Varying a minibinder against a resolvase domain protein

The binder covers a mostly helical surface of a resolvase domain protein, where nonpolar side chains lie among charged and polar ones, with loops alongside. An 81-residue minibinder, it meets this surface mainly through its beta strands.

Target sequence: MTDVVRVIRQSQGTEDSISLQQQREKTRALAENLDADLIDTVDLNNHSGFSLFRKDPGDERLDSHPEVQKMIEGLRAGQWDYLIAHDDTRIARDEFYSVIQYAALQGDCEFQFVSDVPDDRLTFRIQRIVETETKAKEIQKSKAAVEHRREQGYHHGSPPFGLRFDANGEYLVKDMDEWPTVERVFTLREEGLSYRDISDKVKVISKSGVGKIVRKNREMYLKRMDSDHPAVSTAE

Starting binder sequence: MKYLVIAEVKDKNGKPRFIVFDYDDETGEVEFASEEYKKEQLNLSDDDDTPATLFFFEKDGDPYDPIVKEVTFGELKELIN

This is the structural model for those sequences.
């Protein structure tokens, strides 16, 4: 018996492009993939997702929403095996997220997000295995992925050579067009070639770019060298 | 260290309520959004033995990794005053 609660929310603003109908369709599919026998819905409609720091007279606080209060009671009581949503921002946009997460942890309820699962069933199964092995880190990864994107955009604005963001813009994955060049760079470096010699042989990467691959960002690339799959968490 | 604190406590009707304030553990200083807000929160329960859960978020720290403490409403009121 697998019981699921889903949280659906679309605030009005430029940050929230996924319609309530799309969220219903995709969370339904995720619940079916989890073999859900029961799917409860917390429909927050157009709520902003902010709880504790909004002083705009027109904003309703998330923490005082009757359905959210009822959900927190149910989570603590272990009413559901999974809480699902399109992405973590559907749950809350502020520190209140951790309050909900703590309630879920107390009730042995696991968070699952559509955005962490690609449409391909093979890729979905691989992503699922990673998430299951690192439940607490999975929650940290969602938040770390947001911070990672901010750091990337703040400093550089684009992924490093050989990597791209996944379809949801949250994880750095292999760019399959560029990744063979990354592998070649490491092979040539292991053979003892200088950065200049490597740059001359691969042509599409400057000497400085070779140094970024084999020295500056070395661990980011090495974590992905032994993976047979396109998706790998960067939250470590 | 300066913290944002969320304190969860059940009100007189048994519903979870959330008290938000800033706290400096070096000075003991506590700040609320207003005195009216503070007074409303101090009246959430008539029973000082009511369980309360406090979530301490370090300012400029990880918003997803609070320090969690289980206390009573009476202990919470002592922290606030």
């Amino acid at each position: 018996m697998t019981d699921v609660v889903r949280v659906i929310r679309q605030s009005q603003g430029t940050e929230d492009s996924i319609s309530l109908q799309q969220q219903r369709e995709k969370t339904r599919a995720l619940a079916e993939n989890l073999d859900a026998d029961l799917i409860d819905t917390v429909d927050l409609n157009n709520h902003s997702g902010f709880s504790l720091f909004r002083k705009d007279p027109g904003d309703e606080r998330l923490d005082s929403h009757p359905e959210v209060q009822k959900m927190i009671e149910g989570l603590r009581a272990g009413q559901w095996d999974y809480l699902i949503a399109h992405d973590d921002t559907r749950i809350a946009r502020d520190e209140f997220y951790s309050v909900i997460q703590y309630a879920a942890l107390q009730g042995d309820c696991e968070f699952q997000f559509v955005s962490d699962v690609p449409d391909d069933r093979l890729t979905f199964r691989i992503q699922r295995i990673v998430e299951t092995e690192t439940k607490a880190k999975e929650i940290q990864k969602s938040k770390a992925a947001v911070e990672h994107r901010r750091e990337q955009g703040y400093h550089h604005g684009s992924p490093p050579f050989g990597l791209r963001f996944d379809a949801n813009g949250e994880y750095l994955v292999k760019d399959m067009d560029e990744w063979p060049t990354v592998e070649r760079v490491f092979t040539l470096r292991e053979e003892g070639l200088s950065y200049r010699d490597i740059s001359d042989k691969v042509k599409v990467i400057s000497k400085s770019g070779v140094g970024k691959i084999v020295r500056k960002n070395r661990e980011m690339y090495l974590k992905r060298m032994d993976s047979d799959h396109p998706a790998v968490s960067t939250a470590e | 260290m300066k913290y944002l604190v969320i304190a969860e406590v059940k009100d007189k009707n048994g519903k979870p309520r959330f008290i938000v304030f800033d706290y400096d553990d070096e000075t003991g200083e506590v700040e609320f959004a207003s005195e009216e807000y503070k007074k409303e929160q101090l009246n959430l329960s008539d029973d000082d033995d009511t369980p309360a859960t406090l979530f301490f978020f370090e300012k400029d720290g990880d918003p997803y990794d609070p320090i969690v403490k289980e206390v009573t409403f009476g202990e919470l009121k002592e922290l606030i005053n």

The structures and binding effects described here are all computed, not measured. Each candidate makes changes to the incumbent, the best binder so far, and is compared with it.

Candidate 1. What happens on changing glutamate 8 to methionine in strand 1? Result: Predicted binding is improved, and this becomes the incumbent. Glu8 forms a salt bridge with target Arg76, whereas Met8 lies against that arginine, and binder Pro16 gains contact with target Ile72. Nonpolar packing may suit this spot better than an exposed charge pair.

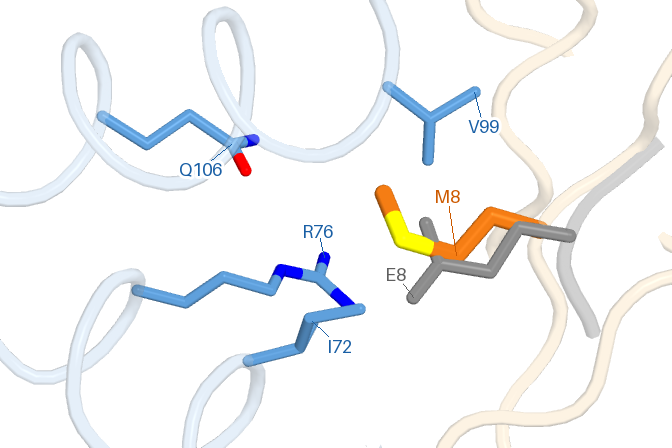
Glutamate 8 (gray) to methionine (orange), with target Ile72, Arg76, Val99 and Gln106 in blue. Each close-up shows one of several predicted models, with close polar atoms joined by dashes; some don't hold up in repeat predictions, and the text doesn't count them.

Candidate 2. How does strand 2 respond to glycine 14 to alanine and arginine 17 to histidine? Result: Computed binding goes down. Position 14 only grazes target Glu73 either way, while His17 loses the arginine's faint contact with target Gln69. The binder shifts, but these marginal contacts explain little.

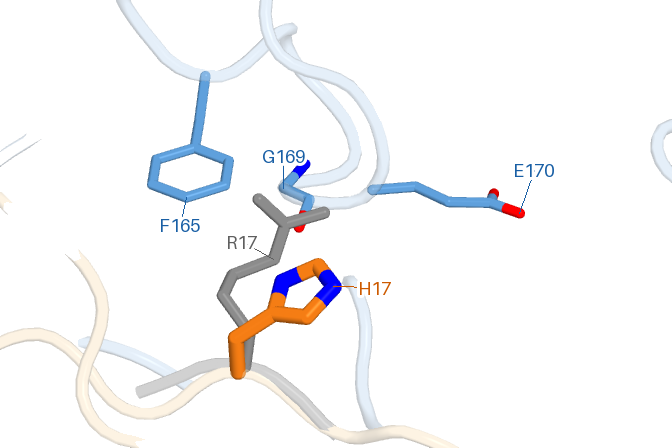
Arginine 17 to histidine, with the old binder overlaid on the new pose, near target Phe165, Gly169 and Glu170.

Candidate 3. What follows from lysine replacing a strand 1 residue, leucine 4 to lysine, together with proline 16 to isoleucine in strand 2? Result: The modelled interaction gets much stronger, and both changes join Met8 in the incumbent. Position 4 trades target Leu52 and Glu95 for Phe53. Ile16 still meets target Ile72 and Glu73 and makes a backbone hydrogen bond to Gln69. As the binder repositions, its Ile6 leaves target Glu95, its Met8 reaches target Ile72, and its Lys10 and Arg17 form salt bridges with target Glu73 and Asp63, respectively. The gain may come from this broader refitting, and neither change can be credited alone.

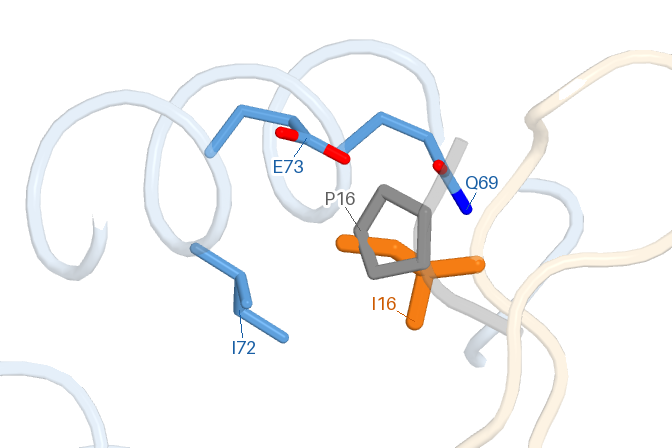
Proline 16 to isoleucine, with target Gln69, Ile72 and Glu73.

Candidate 4. What do lysine 15 to tyrosine and phenylalanine 18 to serine do in strand 2? Result: The predicted effect is strongly negative. Tyr15 scarcely reaches target Gln69. Ser18 hydrogen bonds to target Arg61 and Asp63 but loses the ring's contacts with Leu52, Ile72 and Phe96. The binder moves, its Met8 switches partners and its Arg17 salt bridge breaks. Vacating a hydrophobic patch is a likely cause, though the changes are not separated.

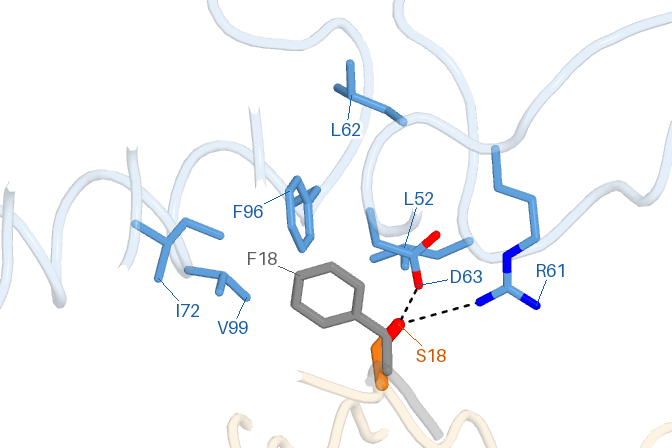
Phenylalanine 18 to serine, with target Leu52, Arg61, Asp63, Ile72 and Phe96.

Candidate 5. What about lysine 15 to leucine? Result: Predicted binding is essentially unchanged, so Lys15 stays. Either side chain rests against target Gln69, suggesting that this contact needs no charge.

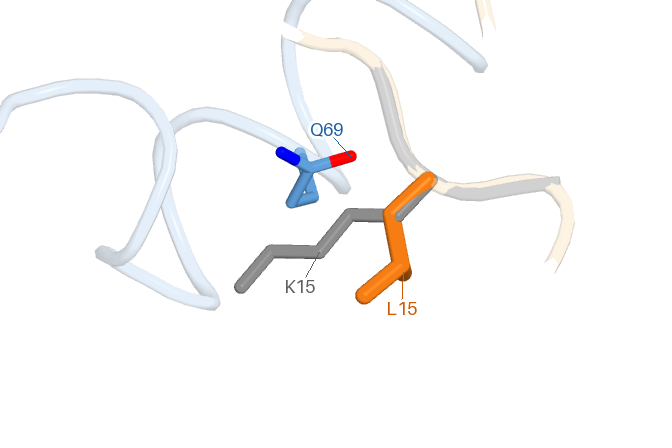
Lysine 15 to leucine, overlaid on the new pose, with target Gln69.

Candidate 6. How do phenylalanine 57 to threonine in strand 4 and tyrosine 64 to methionine in a loop fare? Result: The pair is expected to reduce affinity. Thr57 keeps target Glu95 but loses Ser98, while Met64 keeps target Tyr97 and adds Arg93. New contacts here and elsewhere apparently fail to make up for the broad aromatic surfaces removed.

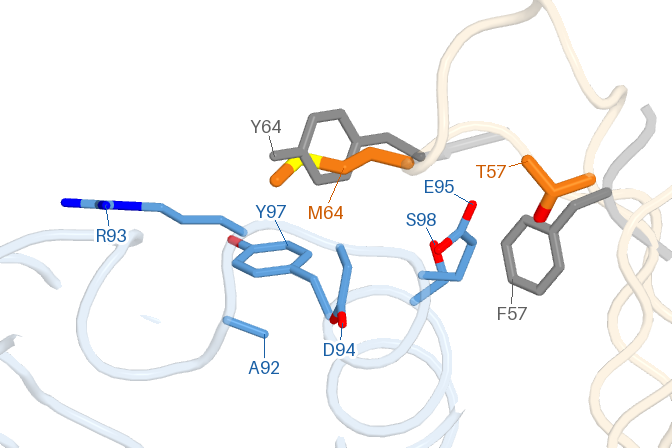
Phenylalanine 57 to threonine and tyrosine 64 to methionine, with target Arg93, Glu95, Tyr97 and Ser98.

Candidate 7. What comes of arginine 17 to asparagine with tyrosine 64 to threonine? Result: The modelled interaction gets weaker. Asn17 loses the salt bridge to target Asp63, and Thr64 gives up target Tyr97, merely brushing Ser98 and Gln101. In the shifted pose, binder Phe18 also loses its backbone hydrogen bonds to target Arg61 and Asp63. Either change could contribute.

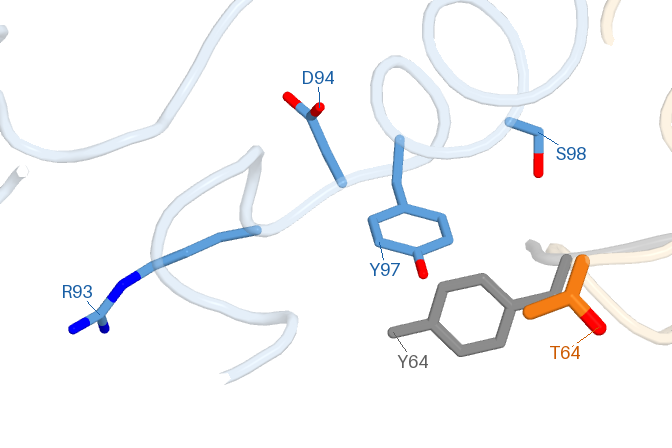
Tyrosine 64 to threonine, with target Arg93, Asp94, Tyr97 and Ser98.

Candidate 8. What is the effect of tyrosine 37 to phenylalanine in helix 1? Result: Computed binding stays about level, and the incumbent stands. Both rings lie against target Arg61, so the hydroxyl seems dispensable.

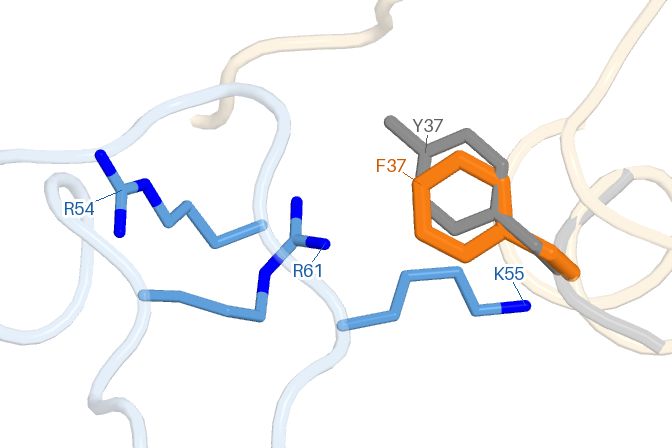
Tyrosine 37 to phenylalanine, with target Arg54, Lys55 and Arg61.

Candidate 9. How does phenylalanine 57 to arginine compare? Result: Predicted binding is reduced. Arg57 touches target Glu95 without forming a salt bridge and, like threonine, loses target Ser98. A flat ring seems to span this site better than either polar replacement.

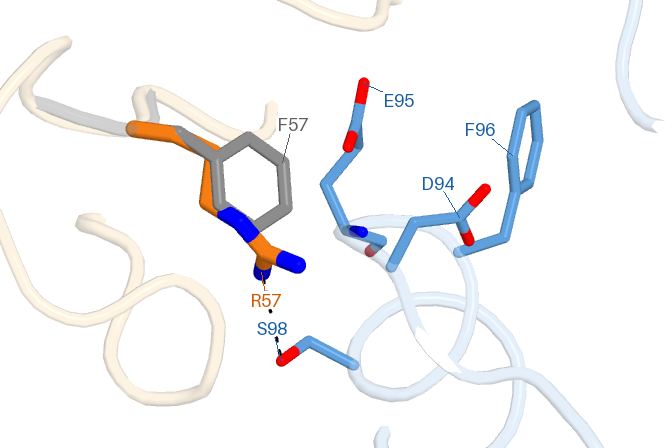
Phenylalanine 57 to arginine, overlaid on the new pose, with target Asp94, Glu95, Phe96 and Ser98.

Candidate 10. What does arginine 17 to asparagine do alone? Result: The predicted effect is negative. The short, neutral side chain loses target Asp63, and the binder moves. Its Met8 leaves target Ile72, and its Phe18 loses the backbone bonds to target Arg61 and Asp63. The salt bridge probably helps hold strand 2 in place.

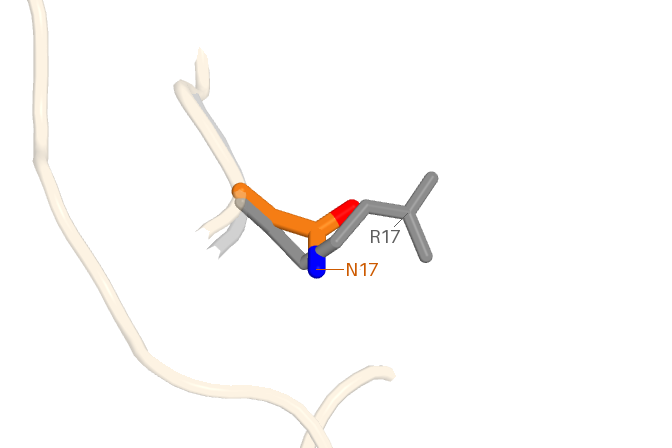
Arginine 17 to asparagine, overlaid on the new pose, with no target residue near enough to draw.

Candidate 11. What happens with valine 68 to isoleucine in strand 5? Result: Expected affinity is about the same, and Val68 remains. Both side chains contact target Tyr102, and the extra carbon finds no new partner.

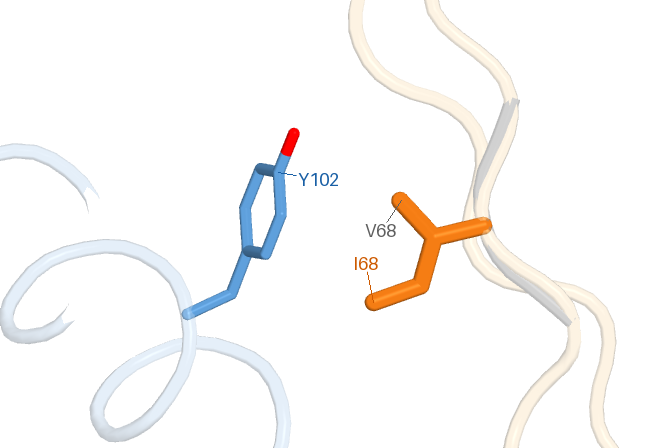
Valine 68 to isoleucine, overlaid on the new pose, with target Tyr102.

Candidate 12. What if isoleucine 16 to asparagine accompanies arginine 17 to asparagine? Result: Computed binding goes down sharply. The losses seen with Asn17 alone recur. Asn16 keeps the backbone bond to target Gln69 and hydrogen bonds to Glu73, but no longer covers Ile72. The drop exceeds that of candidate 10, suggesting that nonpolar packing at position 16 is worth more than the new polar bond.

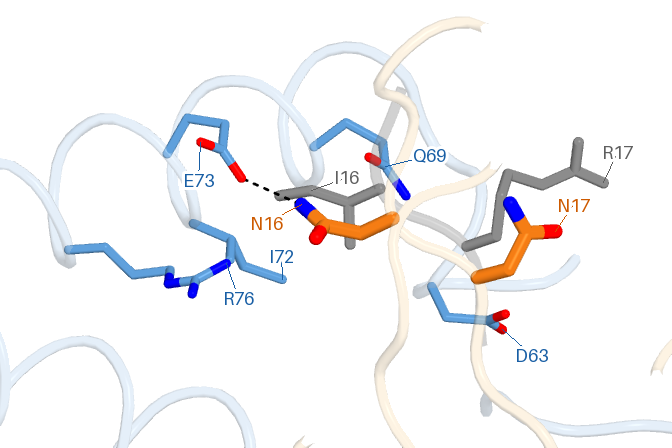
Isoleucine 16 and arginine 17 each to asparagine, with target Asp63, Gln69, Ile72 and Glu73.

Candidate 13. How does tyrosine 37 to histidine fare? Result: The predicted effect is roughly neutral, and Tyr37 is kept. His37 only skims target Arg61, which implies that the tyrosine's closer contact contributes little.

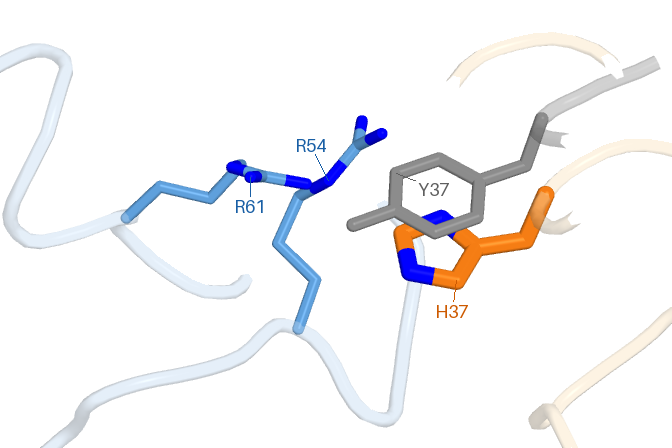
Tyrosine 37 to histidine, with target Arg54 and Arg61.

Candidate 14. What follows from phenylalanine 18 to tryptophan plus proline 63 to arginine in a loop? Result: The modelled interaction gets much weaker. Trp18 reaches target Val99 but loses Leu52 and the backbone bond to Arg61. The binder shifts and its Arg17 salt bridge breaks. Binder Arg63 adds contacts, including a salt bridge with target Asp88. The larger ring may unseat strand 2, or the loop may miss proline's rigidity.

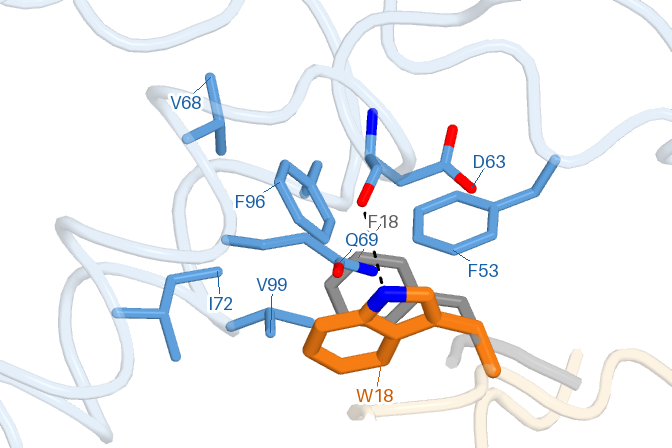
Phenylalanine 18 to tryptophan, with target Asp63, Ile72, Phe96 and Val99.

Candidate 15. What about lysine 4 to arginine with phenylalanine 55 to alanine in strand 4? Result: Predicted binding is greatly reduced. Arg4 loses target Phe53, and Ala55 loses target Val99 and Tyr102. The binder also moves, breaking the salt bridge from its Lys10 to target Glu73. Removing the ring plausibly leaves a hydrophobic gap, although Arg4 may share the blame.

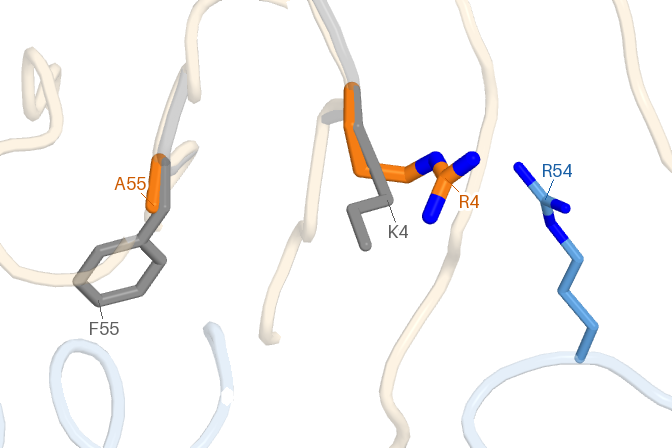
Lysine 4 to arginine and phenylalanine 55 to alanine, overlaid on the new pose, with target Arg54.

Candidate 16. How do valine 20 to glutamine in strand 2 and valine 68 to tryptophan compare? Result: Together they are expected to reduce affinity. Gln20 keeps target Phe53 but loses Leu52, while Trp68 still meets only target Tyr102. Binder Met8 and Lys10 lose target Ile72 and Glu73, respectively. An amide may fit the nonpolar patch poorly, but tryptophan's bulk could also matter.

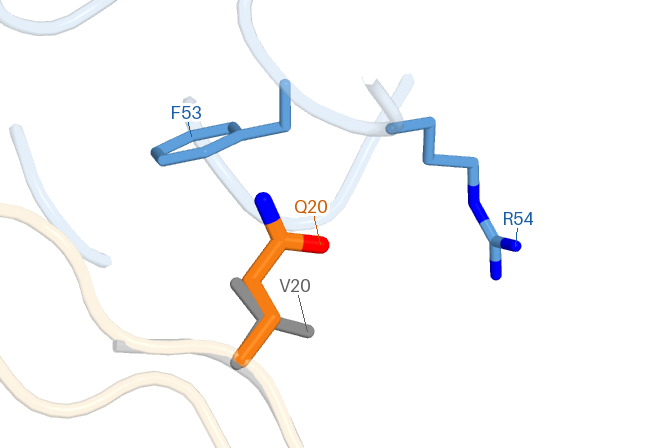
Valine 20 to glutamine, overlaid on the new pose, with target Phe53 and Arg54.

Candidate 17. What comes of isoleucine 16 to valine and proline 63 to tyrosine? Result: Computed binding goes down. The shorter Val16 loses target Glu73, while binder Met8 and Val20 lose target Ile72 and Leu52, respectively. Tyr63 spreads onto target Arg93, Asp94 and Tyr97, apparently without offsetting the looser packing along the strands.

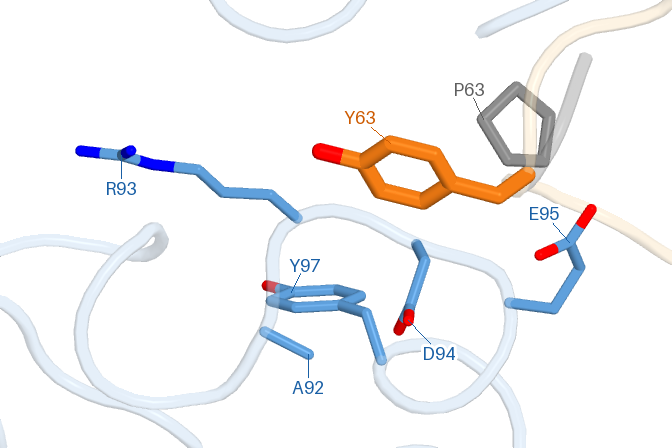
Proline 63 to tyrosine, with target Arg93, Asp94, Glu95 and Tyr97.

Candidate 18. What does aspartate 65 to alanine do in the loop? Result: The modelled interaction is about as strong as before, and Asp65 stays. The pose moves, but either residue has only glancing contact with target Ser98, suggesting a minor role.

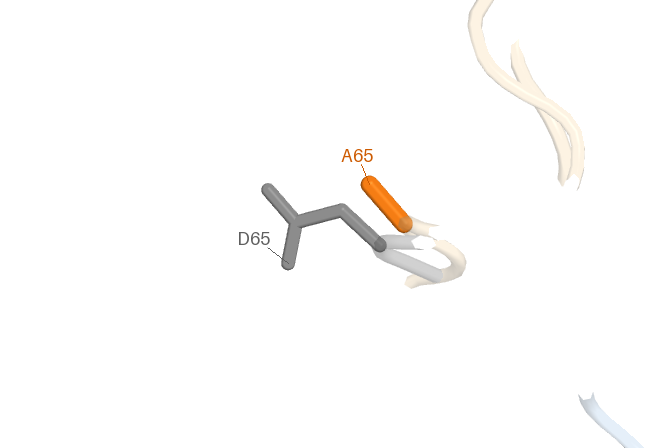
Aspartate 65 to alanine, with no target residue near enough to draw.

The best design overall is candidate 3, whose predicted binding is far better than that of the start. It carries leucine 4 to lysine, glutamate 8 to methionine and proline 16 to isoleucine.

Final binder sequence: MKYKVIAMVKDKNGKIRFIVFDYDDETGEVEFASEEYKKEQLNLSDDDDTPATLFFFEKDGDPYDPIVKEVTFGELKELIN

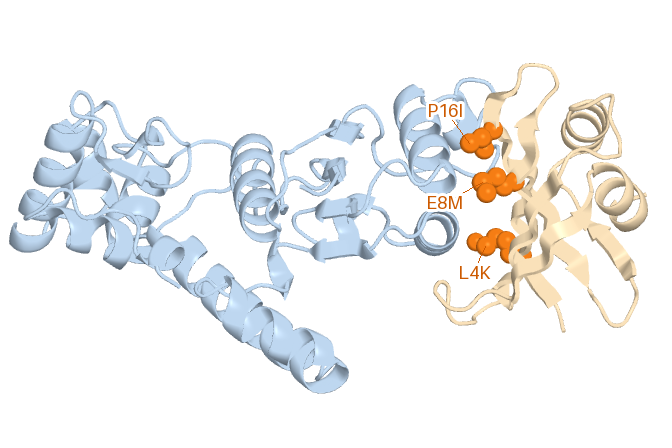
The whole final complex, with the target pale blue, the binder pale orange and side chains that differ from the start as orange spheres.

Against this target, the predictions favor a closely fitted strand 2. That means a nonpolar Ile16 against target Ile72, a long, positive Arg17 paired with target Asp63, Phe18 among target Leu52, Ile72 and Phe96, and a small hydrophobic Val20 by target Leu52 and Phe53. In strand 1, they favor methionine over glutamate at position 8, with Lys4 beside target Phe53 and Lys10 paired with target Glu73 in the best design. In strand 4, they favor aromatic rings: Phe55 over target Val99 and Tyr102, and Phe57 across target Glu95 and Ser98. Single changes support the preferences at positions 8, 17 and 57, while the others rest on paired changes or contacts alone.

Binder positions 15, 37, 65 and 68 tolerate the single changes tried, with no predicted gain. The predictions argue against making the central hydrophobic residues smaller or polar, against removing Arg17, and against combinations that add loop contacts while loosening strand 2.